# Nanobody mutations against an MmcQ/YjbR family protein

The target was an MmcQ/YjbR family DNA-binding protein from Bacillota.

Target sequence: MNRNNFINYLQQEYICDVDYPWEKYPDYVVIRRRDNQKWFAGIFAIKGYQLGQDTNEPMDVVNLKCEPDLIPNLIRESGIYPAYHMNKQHWISMDIERYEDIEKLKMLVDMSYRLVGKK

Starting nanobody, numbered sequentially rather than by an antibody scheme: QVQLQESGGGLVQAGGSLRLSCTYSGQVGDTYRFGWFRQAPGKERETVATIDLMFGETQYADAVKGRFTISRDNAKDTVYLEMNSLKPEDTAVYYCASNDEQGRPGRWDNWGQGTQVTVSS

Here is the predicted structure of the unmutated complex.
């Protein structure tokens, strides 16, 4: 799923706001729950080496909050990584364009949305 | 919940320097941003400097640009404010604050108790 289609999907499915909190990174976007303004998706245009891959290829990734117990198994899948910059015990990064199981991507977005709404 | 403790305040002559420290503990893993704030008697609390923990992006109040530097040392769980070329106008109680779990822009969820900085003529 390309970056723009993914953002459009999130805006259609969730009551949310789109925010660009970093001046030095104008393409870095967060999708916030409207009710508490906490983001449940951070979308970044990066290179593969920034996730420890042996590549300089471009990647559009989404950071999602995840149940800690699920993370060790999820990051063994192709296209799912320990989180870019964020707490790796609670967040994952997913390659938006190359991850093939769209229904699983949507389910992981739902998990992030619910977890960010707690407290 | 994040606990914050400031130190390093004191009395200093105009033109002098101080380094404030903010040690953090508790549920720090999802902290997105730290900030330094100050409040002089009879005035509203104001932002001094902020630092983003994801990308290291910093922001400064105009009154302190070029004189103050915010930084972090994750190995020591500490955020610093280096204050140089201090002026009597910098006299205030300085507070450290943090923004929990992708909190709202401009919203600060946790606060320290404050440390007094007094700059004499």
């Amino acid at each position: 799923m390309n970056r723009n289609n993914f953002i459009n999907y999130l805006q259609q499915e969730y009551i949310c706001d789109v925010d660009y909190p970093w001046e030095k990174y104008p393409d870095y976007v967060v999708i916030r729950r409207r009710d508490n303004q906490k983001w449940f998706a951070g979308i970044f245009a990066i290179k593969g080496y920034q996730l420890g891959q042996d590549t300089n290829e471009p990647m559009d990734v989404v950071n999602l909050k995840c149940e800690p117990d699920l993370i060790p198994n999820l990051i063994r899948e192709s296209g799912i990584y320990p989180a870019y910059h964020m707490n790796k015990q609670h967040w994952i990064s997913m390659d938006i364009e190359r991850y093939e199981d769209i229904e699983k991507l949507k389910m992981l977005v739902d998990m992030s949305y619910r977890l960010v709404g707690k407290k | 919940q994040v606990q914050l403790q400031e130190s390093g305040g004191g009395l200093v002559q105009a033109g002098g320097s101080l380094r404030l420290s903010c040690t953090y503990s508790g549920q720090v893993g999802d902290t997105y941003r730290f900030g330094w704030f100050r409040q002089a008697p009879g005035k509203e609390r104001e932002t001094v400097a902020t630092i983003d923990l994801m990308f290291g992006e910093t922001q400064y109040a105009d009154a302190v640009k070029g004189r103050f530097t915010i930084s972090r040392d994750n190995a020591k769980d500490t955020v610093y404010l280096e204050m140089n070329s201090l002026k009597p106008e910098d006299t205030a109680v300085y507070y450290c604050a943090s923004n929990d779990e992708q909190g709202r822009p401009g919203r600060w969820d946790n606060w320290g108790q404050g440390t007094q900085v007094t700059v004499s003529s």

All complexes were modelled, and the binding outcomes drawn from them are predictions, not measurements.

## Mutant 1: D52V and E101K

In the binder's CDR2, D52 hydrogen-bonded to and lay against target W22, while E101 in CDR3 had no steady contact. Changing them to valine and lysine was expected to reduce affinity, so the starting sequence remained the working design. The mutant could not be placed confidently on the target. Valine's inability to make the hydrogen bond may have mattered, as may the charge reversal at 101.

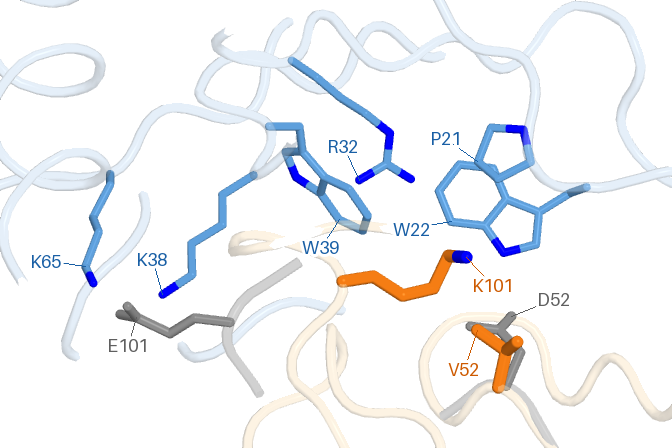
D52V and E101K laid onto the earlier pose near target W22, R32 and W39, with old side chains gray, new ones orange and target residues blue. Here and below, any dashes link polar atoms that lie close in one sampled model; some don't hold up in repeat predictions, and the text doesn't count them.

## Mutant 2: F55M and E101Q

Binder F55, in CDR2, sat among target W22, Y25, Y28, F44, Y84 and H85. It became methionine, while the non-contacting E101 became glutamine. The modelled interaction got weaker, and both mutations were dropped. No reliable pose emerged. A flexible methionine may suit this aromatic pocket less well than a flat ring, although E101Q could have contributed.

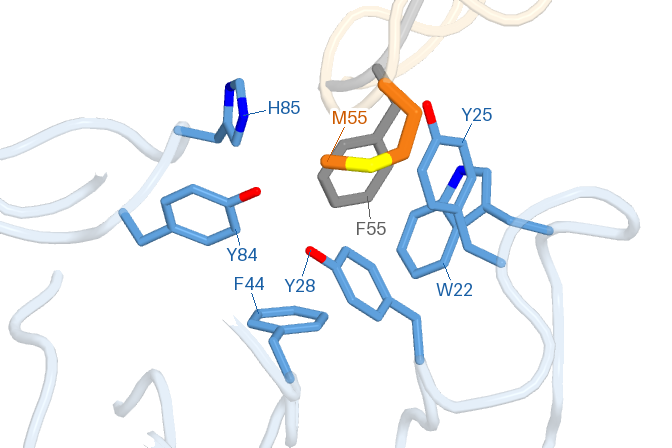
F55M among target W22, Y25, Y28, F44, Y84 and H85.

## Mutant 3: G29I and F55L

CDR1 residue G29, which only grazed target N87, became isoleucine, and F55 in the aromatic pocket became leucine. This mutant was predicted to bind more weakly and was set aside. Its placement was uncertain. Leucine is hydrophobic but lacks a ring to lay against the target's rings, and replacing glycine could separately have restricted CDR1.

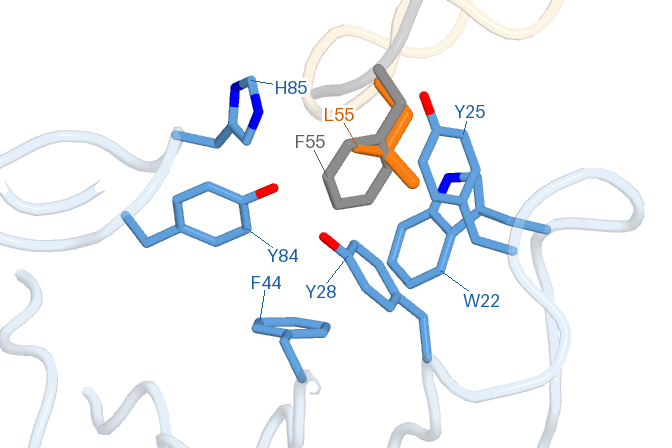
F55L with target W22, Y25, Y28, F44, Y84 and H85.

## Mutant 4: D30T

Binder D30, also in CDR1, made only marginal contact with target N87. Threonine here was expected to reduce affinity, so aspartate stayed. The model gave no dependable arrangement for the complex, and so faint an original contact did not explain the loss.

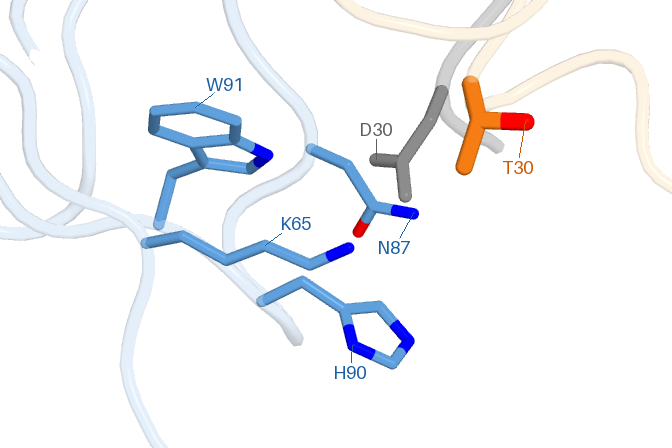
D30T near target K65, N87, H90 and W91.

## Mutant 5: F55I and P105I

Isoleucine replaced both F55, in the target's aromatic pocket, and CDR3 residue P105, which rested on target R32. Weaker binding was predicted, and neither mutation was kept. The binder's position was left unresolved. A branched side chain might fill the pocket poorly, and removing proline might loosen CDR3, but the two effects could not be separated.

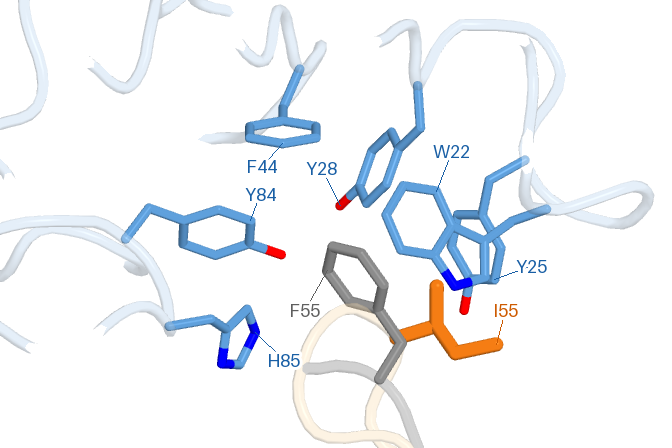
F55I surrounded by target W22, Y25, Y28, F44, Y84 and H85.

## Mutant 6: Q102I

Binder Q102, in CDR3, lay against target K38 and W91. With isoleucine in its place, the modelled interaction weakened, and the working design was unchanged. There was no trustworthy pose to inspect. The site may prefer glutamine's unbranched reach and polar tip to a shorter, purely hydrophobic side chain.

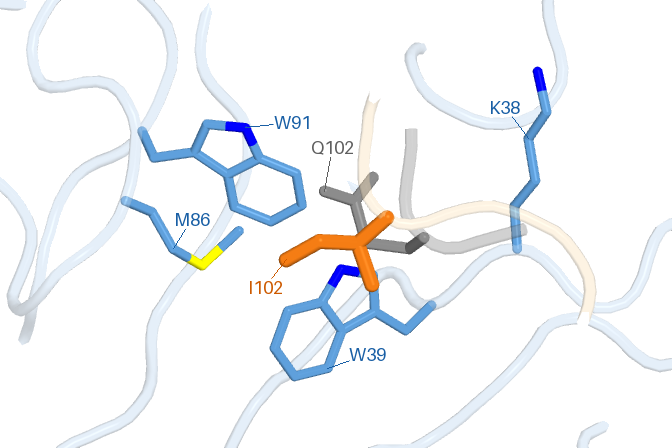
Q102I beside target K38, W39, M86 and W91.

## Mutant 7: Y32L and E57D

Y32 in the binder's CDR1 touched target W22 and W39. E57 in CDR2 contacted target W22 and E23 and hydrogen-bonded to the backbone of E23 and K24. Together, Y32L and E57D were expected to reduce affinity and were discarded. The complex was not modelled with confidence. Aspartate may have been too short to reach that backbone, or leucine a poorer partner for the tryptophans.

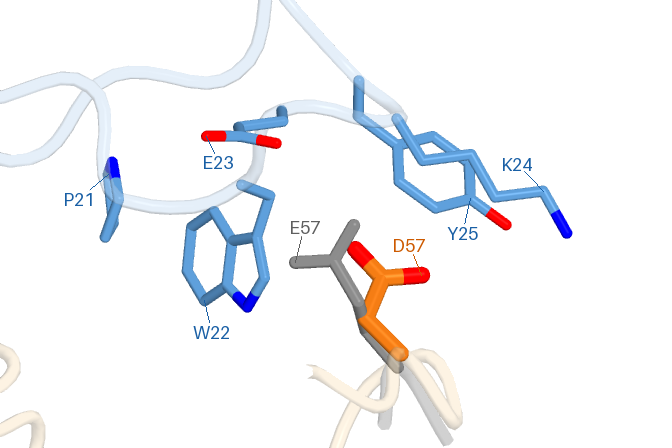
E57D beside the target loop from P21 to Y25.

## Mutant 8: Q102D

Binder Q102, the neighbor of target K38 and W91, was changed to aspartate. The mutant was predicted to bind more weakly, so glutamine was retained. D102 still touched K38 and formed a salt bridge with target K65, but it lost W91, and binder M54 lost contact with target F44. The new charge pair apparently did not repay the lost packing and the cost of stripping water from a carboxylate.

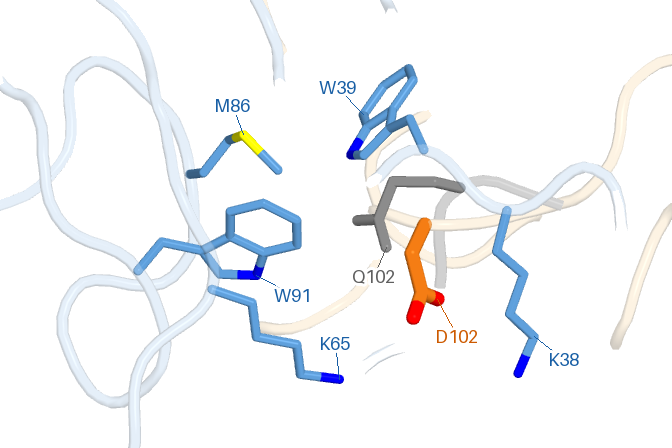
Q102D with target K38, W39, K65, M86 and W91.

## Mutant 9: F55R and P105L

Arginine replaced binder F55 in the aromatic pocket, and leucine replaced P105 next to target R32. The modelled interaction got much weaker, and the pair was rejected. No convincing binding mode was found. Arginine can stack on aromatic rings, but burying its charge here may have been costly, and the loss of proline could have added to the penalty.

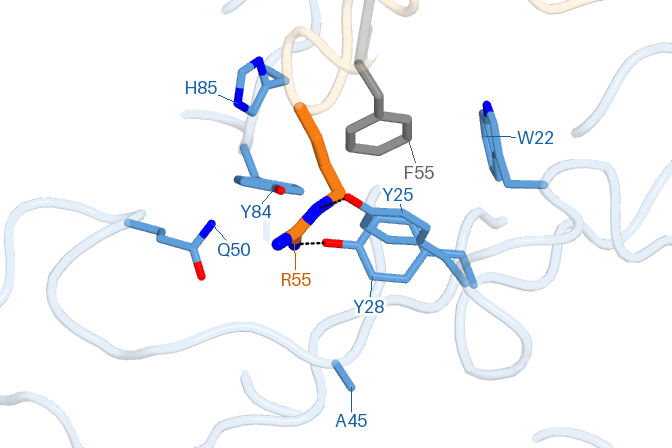
F55R near target W22, Y25, Y28, Y84 and H85.

## Mutant 10: G103K

G103 in the binder's CDR3 hydrogen-bonded through its backbone to target R32. Lysine at this position was expected to enhance affinity greatly, and the mutant became the working design.

K103 itself only brushed target N36, Q37 and K38, but the contacts around it shifted. Binder E101 now made a backbone hydrogen bond to R32, and Q102 hydrogen-bonded to the backbone of target W39. In CDR1, D30 gained packing and a hydrogen bond with target H85, and T31 reached W39. Meanwhile binder Y32 lost W39, Q102 lost K38 and R104 lost Q37. The benefit probably came from reseating the loops once the flexible glycine was gone, more than from lysine's own contacts.

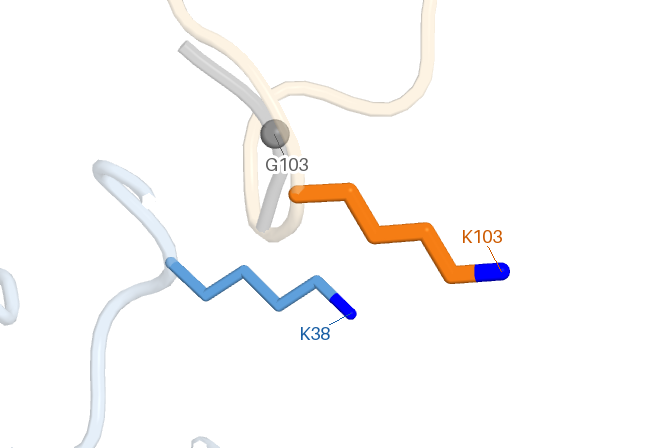
G103K next to target K38.

## Mutant 11: Q102F and K103Q

In the new working design, Q102 hydrogen-bonded to the backbone of target W39 through both its main chain and its side chain, and lay against W39 and W91. K103 skimmed target N36, Q37 and K38. Changing them to phenylalanine and glutamine was predicted to weaken binding sharply, so the G103K design stood. The pose was uncertain. Phenylalanine cannot reproduce the side-chain hydrogen bond, a plausible cause, though this mutant did not isolate it.

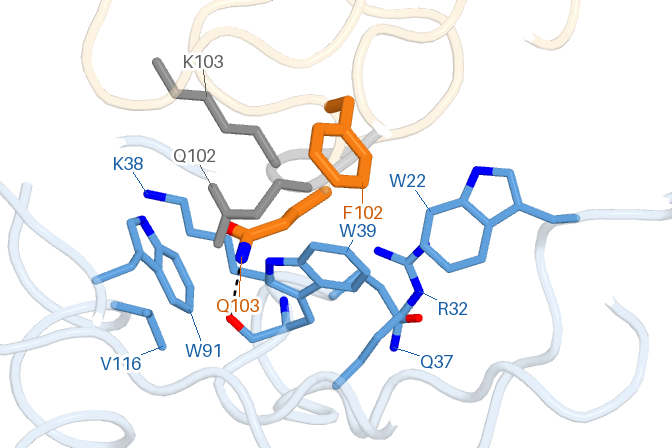
Q102F and K103Q near target R32, K38, W39 and W91.

## Mutant 12: Q102W and K103E

Binder Q102, anchored to target W39, became tryptophan, and K103, at the fringe of target N36 to K38, became glutamate. A large drop in affinity was expected, and neither mutation was carried forward. The model offered no secure placement. Tryptophan may have been too bulky for the space by W39 and W91, while the effect of reversing the charge at 103 remained unknown.

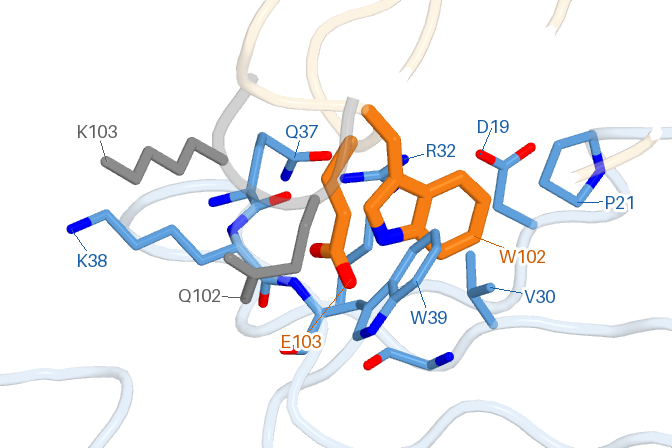
Q102W and K103E laid onto the earlier pose near target R32, Q37, K38 and W39.

## Mutant 13: F55W

Binder F55, still enclosed by target W22, Y25, Y28, F44, Y84 and H85, was changed to tryptophan alone. The modelled interaction became far weaker, so phenylalanine stayed. The mutant had no well-defined pose. Aromatic character was evidently not enough, and the larger indole may not have fitted a pocket that accommodated a phenyl ring.

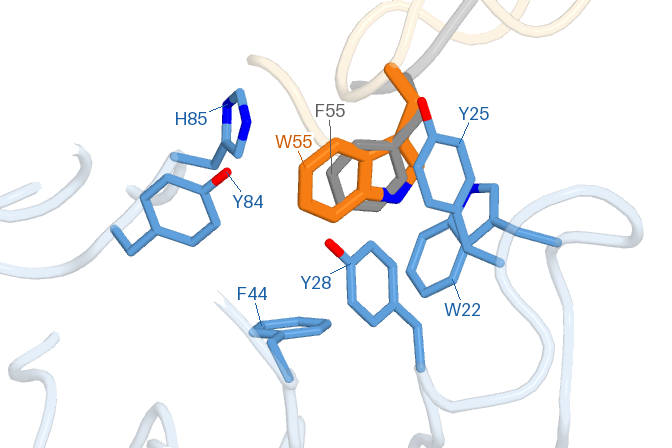
F55W among target W22, Y25, Y28, F44, Y84 and H85.

## Mutant 14: D30N

In the working design, binder D30 lay against target H85 and hydrogen-bonded to it. The asparagine mutant was predicted to bind much more weakly and was not kept. Its orientation on the target was unreliable. Since asparagine is nearly the same size, the carboxylate's charge or hydrogen-bond acceptors probably mattered, which would also fit the earlier loss with threonine.

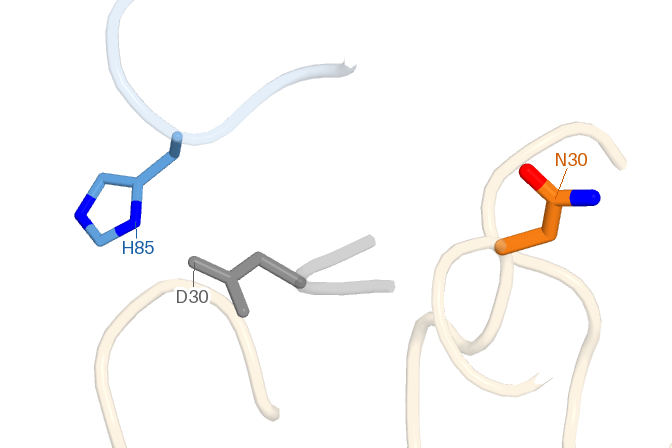
D30N laid onto the earlier pose beside target H85.

## Mutant 15: R104L and P105E

In the binder's CDR3, R104 made glancing contact with target R32, and P105 rested on R32 and Q37. Substituting leucine and glutamate was expected to reduce affinity substantially, leaving the working design as it was. No credible pose showed whether E105 could pair with R32. Losing proline's rigidity, or making the loop more negative, might have disturbed CDR3.

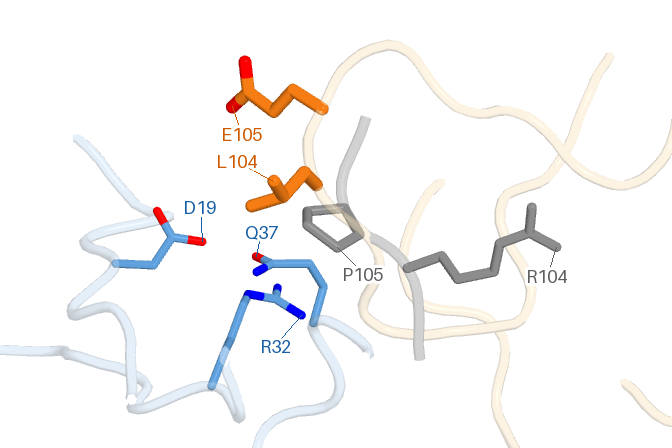
R104L and P105E laid onto the earlier pose near target D19, R32 and Q37.

## Mutant 16: E101M and K103Q

Binder E101 engaged target R32 through a backbone hydrogen bond, and K103 lightly touched target N36, Q37 and K38. With methionine at 101 and glutamine at 103, the mutant was predicted to bind more tightly, and it became the working design.

M101 kept the bond to R32 and added packing against target W22 and W39. Q103 lay along target K38 and hydrogen-bonded to it. Binder Q102 gained contact with target M86, while M54 lost W39. Methionine plausibly suited the tryptophans better than a carboxylate did, and neutral glutamine avoided placing a positive charge beside K38. Neither mutation could be credited alone, but the result suggested that Q102F had driven the loss in mutant 11.

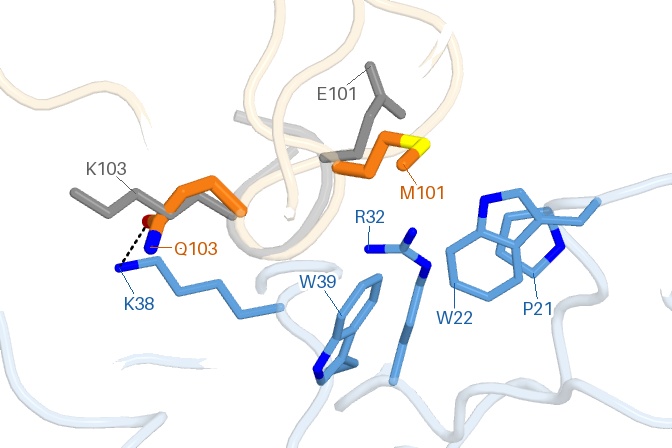
E101M and K103Q with target P21, W22, R32, K38 and W39.

## Mutant 17: F34M and W108Y

Neither binder F34, in CDR1, nor W108, in CDR3, had a steady target contact. Changing them to methionine and tyrosine made the modelled interaction much weaker, and both were discarded. No confident complex resulted. Interface contacts did not explain this, though the original aromatics may have supported the binding loops from within the nanobody.

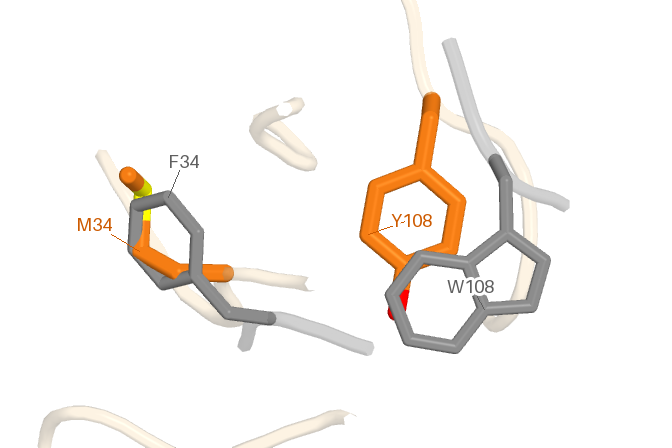
F34M and W108Y, with no target residue close enough to be drawn.

## The best design

Mutant 16 was the best overall, differing from the start by E101M and G103Q. Its interface was modelled confidently, and it was predicted to bind far more tightly than the starting nanobody.

Final sequence: QVQLQESGGGLVQAGGSLRLSCTYSGQVGDTYRFGWFRQAPGKERETVATIDLMFGETQYADAVKGRFTISRDNAKDTVYLEMNSLKPEDTAVYYCASNDMQQRPGRWDNWGQGTQVTVSS

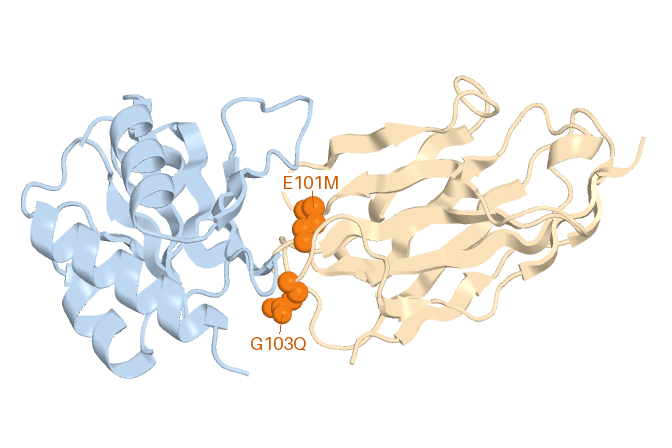
The whole final complex, with the target pale blue, the binder pale orange and side chains that differ from the start shown as orange spheres.

## What this target wants from a binder

In CDR2, the predictions favored phenylalanine at 55, set in the target's pocket of W22, Y25, Y28, F44, Y84 and H85. Every replacement fared worse, although only tryptophan was tested alone. Around it, binder M54 supplied hydrophobic packing, D52 hydrogen-bonded to target W22, and E57 reached the backbone of target E23 and K24. These roles rested mainly on the modelled contacts. In CDR1, aspartate was preferred at 30, facing target H85, with T31 against target W39 and M86.

In CDR3, the predictions favored glutamine at 102 for its fit against target W39 and W91 and its bonds to the W39 backbone. They also favored replacing glycine at 103, with the best result from neutral Q103 beside target K38 combined with hydrophobic M101 against target W22 and W39. Binder P105 stayed against target R32 and Q37.

The models argued against resizing or charging the side chain at 55, putting hydrophobic or acidic residues at 102, and neutralizing D30. Mutants that removed P105, or changed F34 and W108 away from the interface, also lost predicted affinity, though always as paired mutations.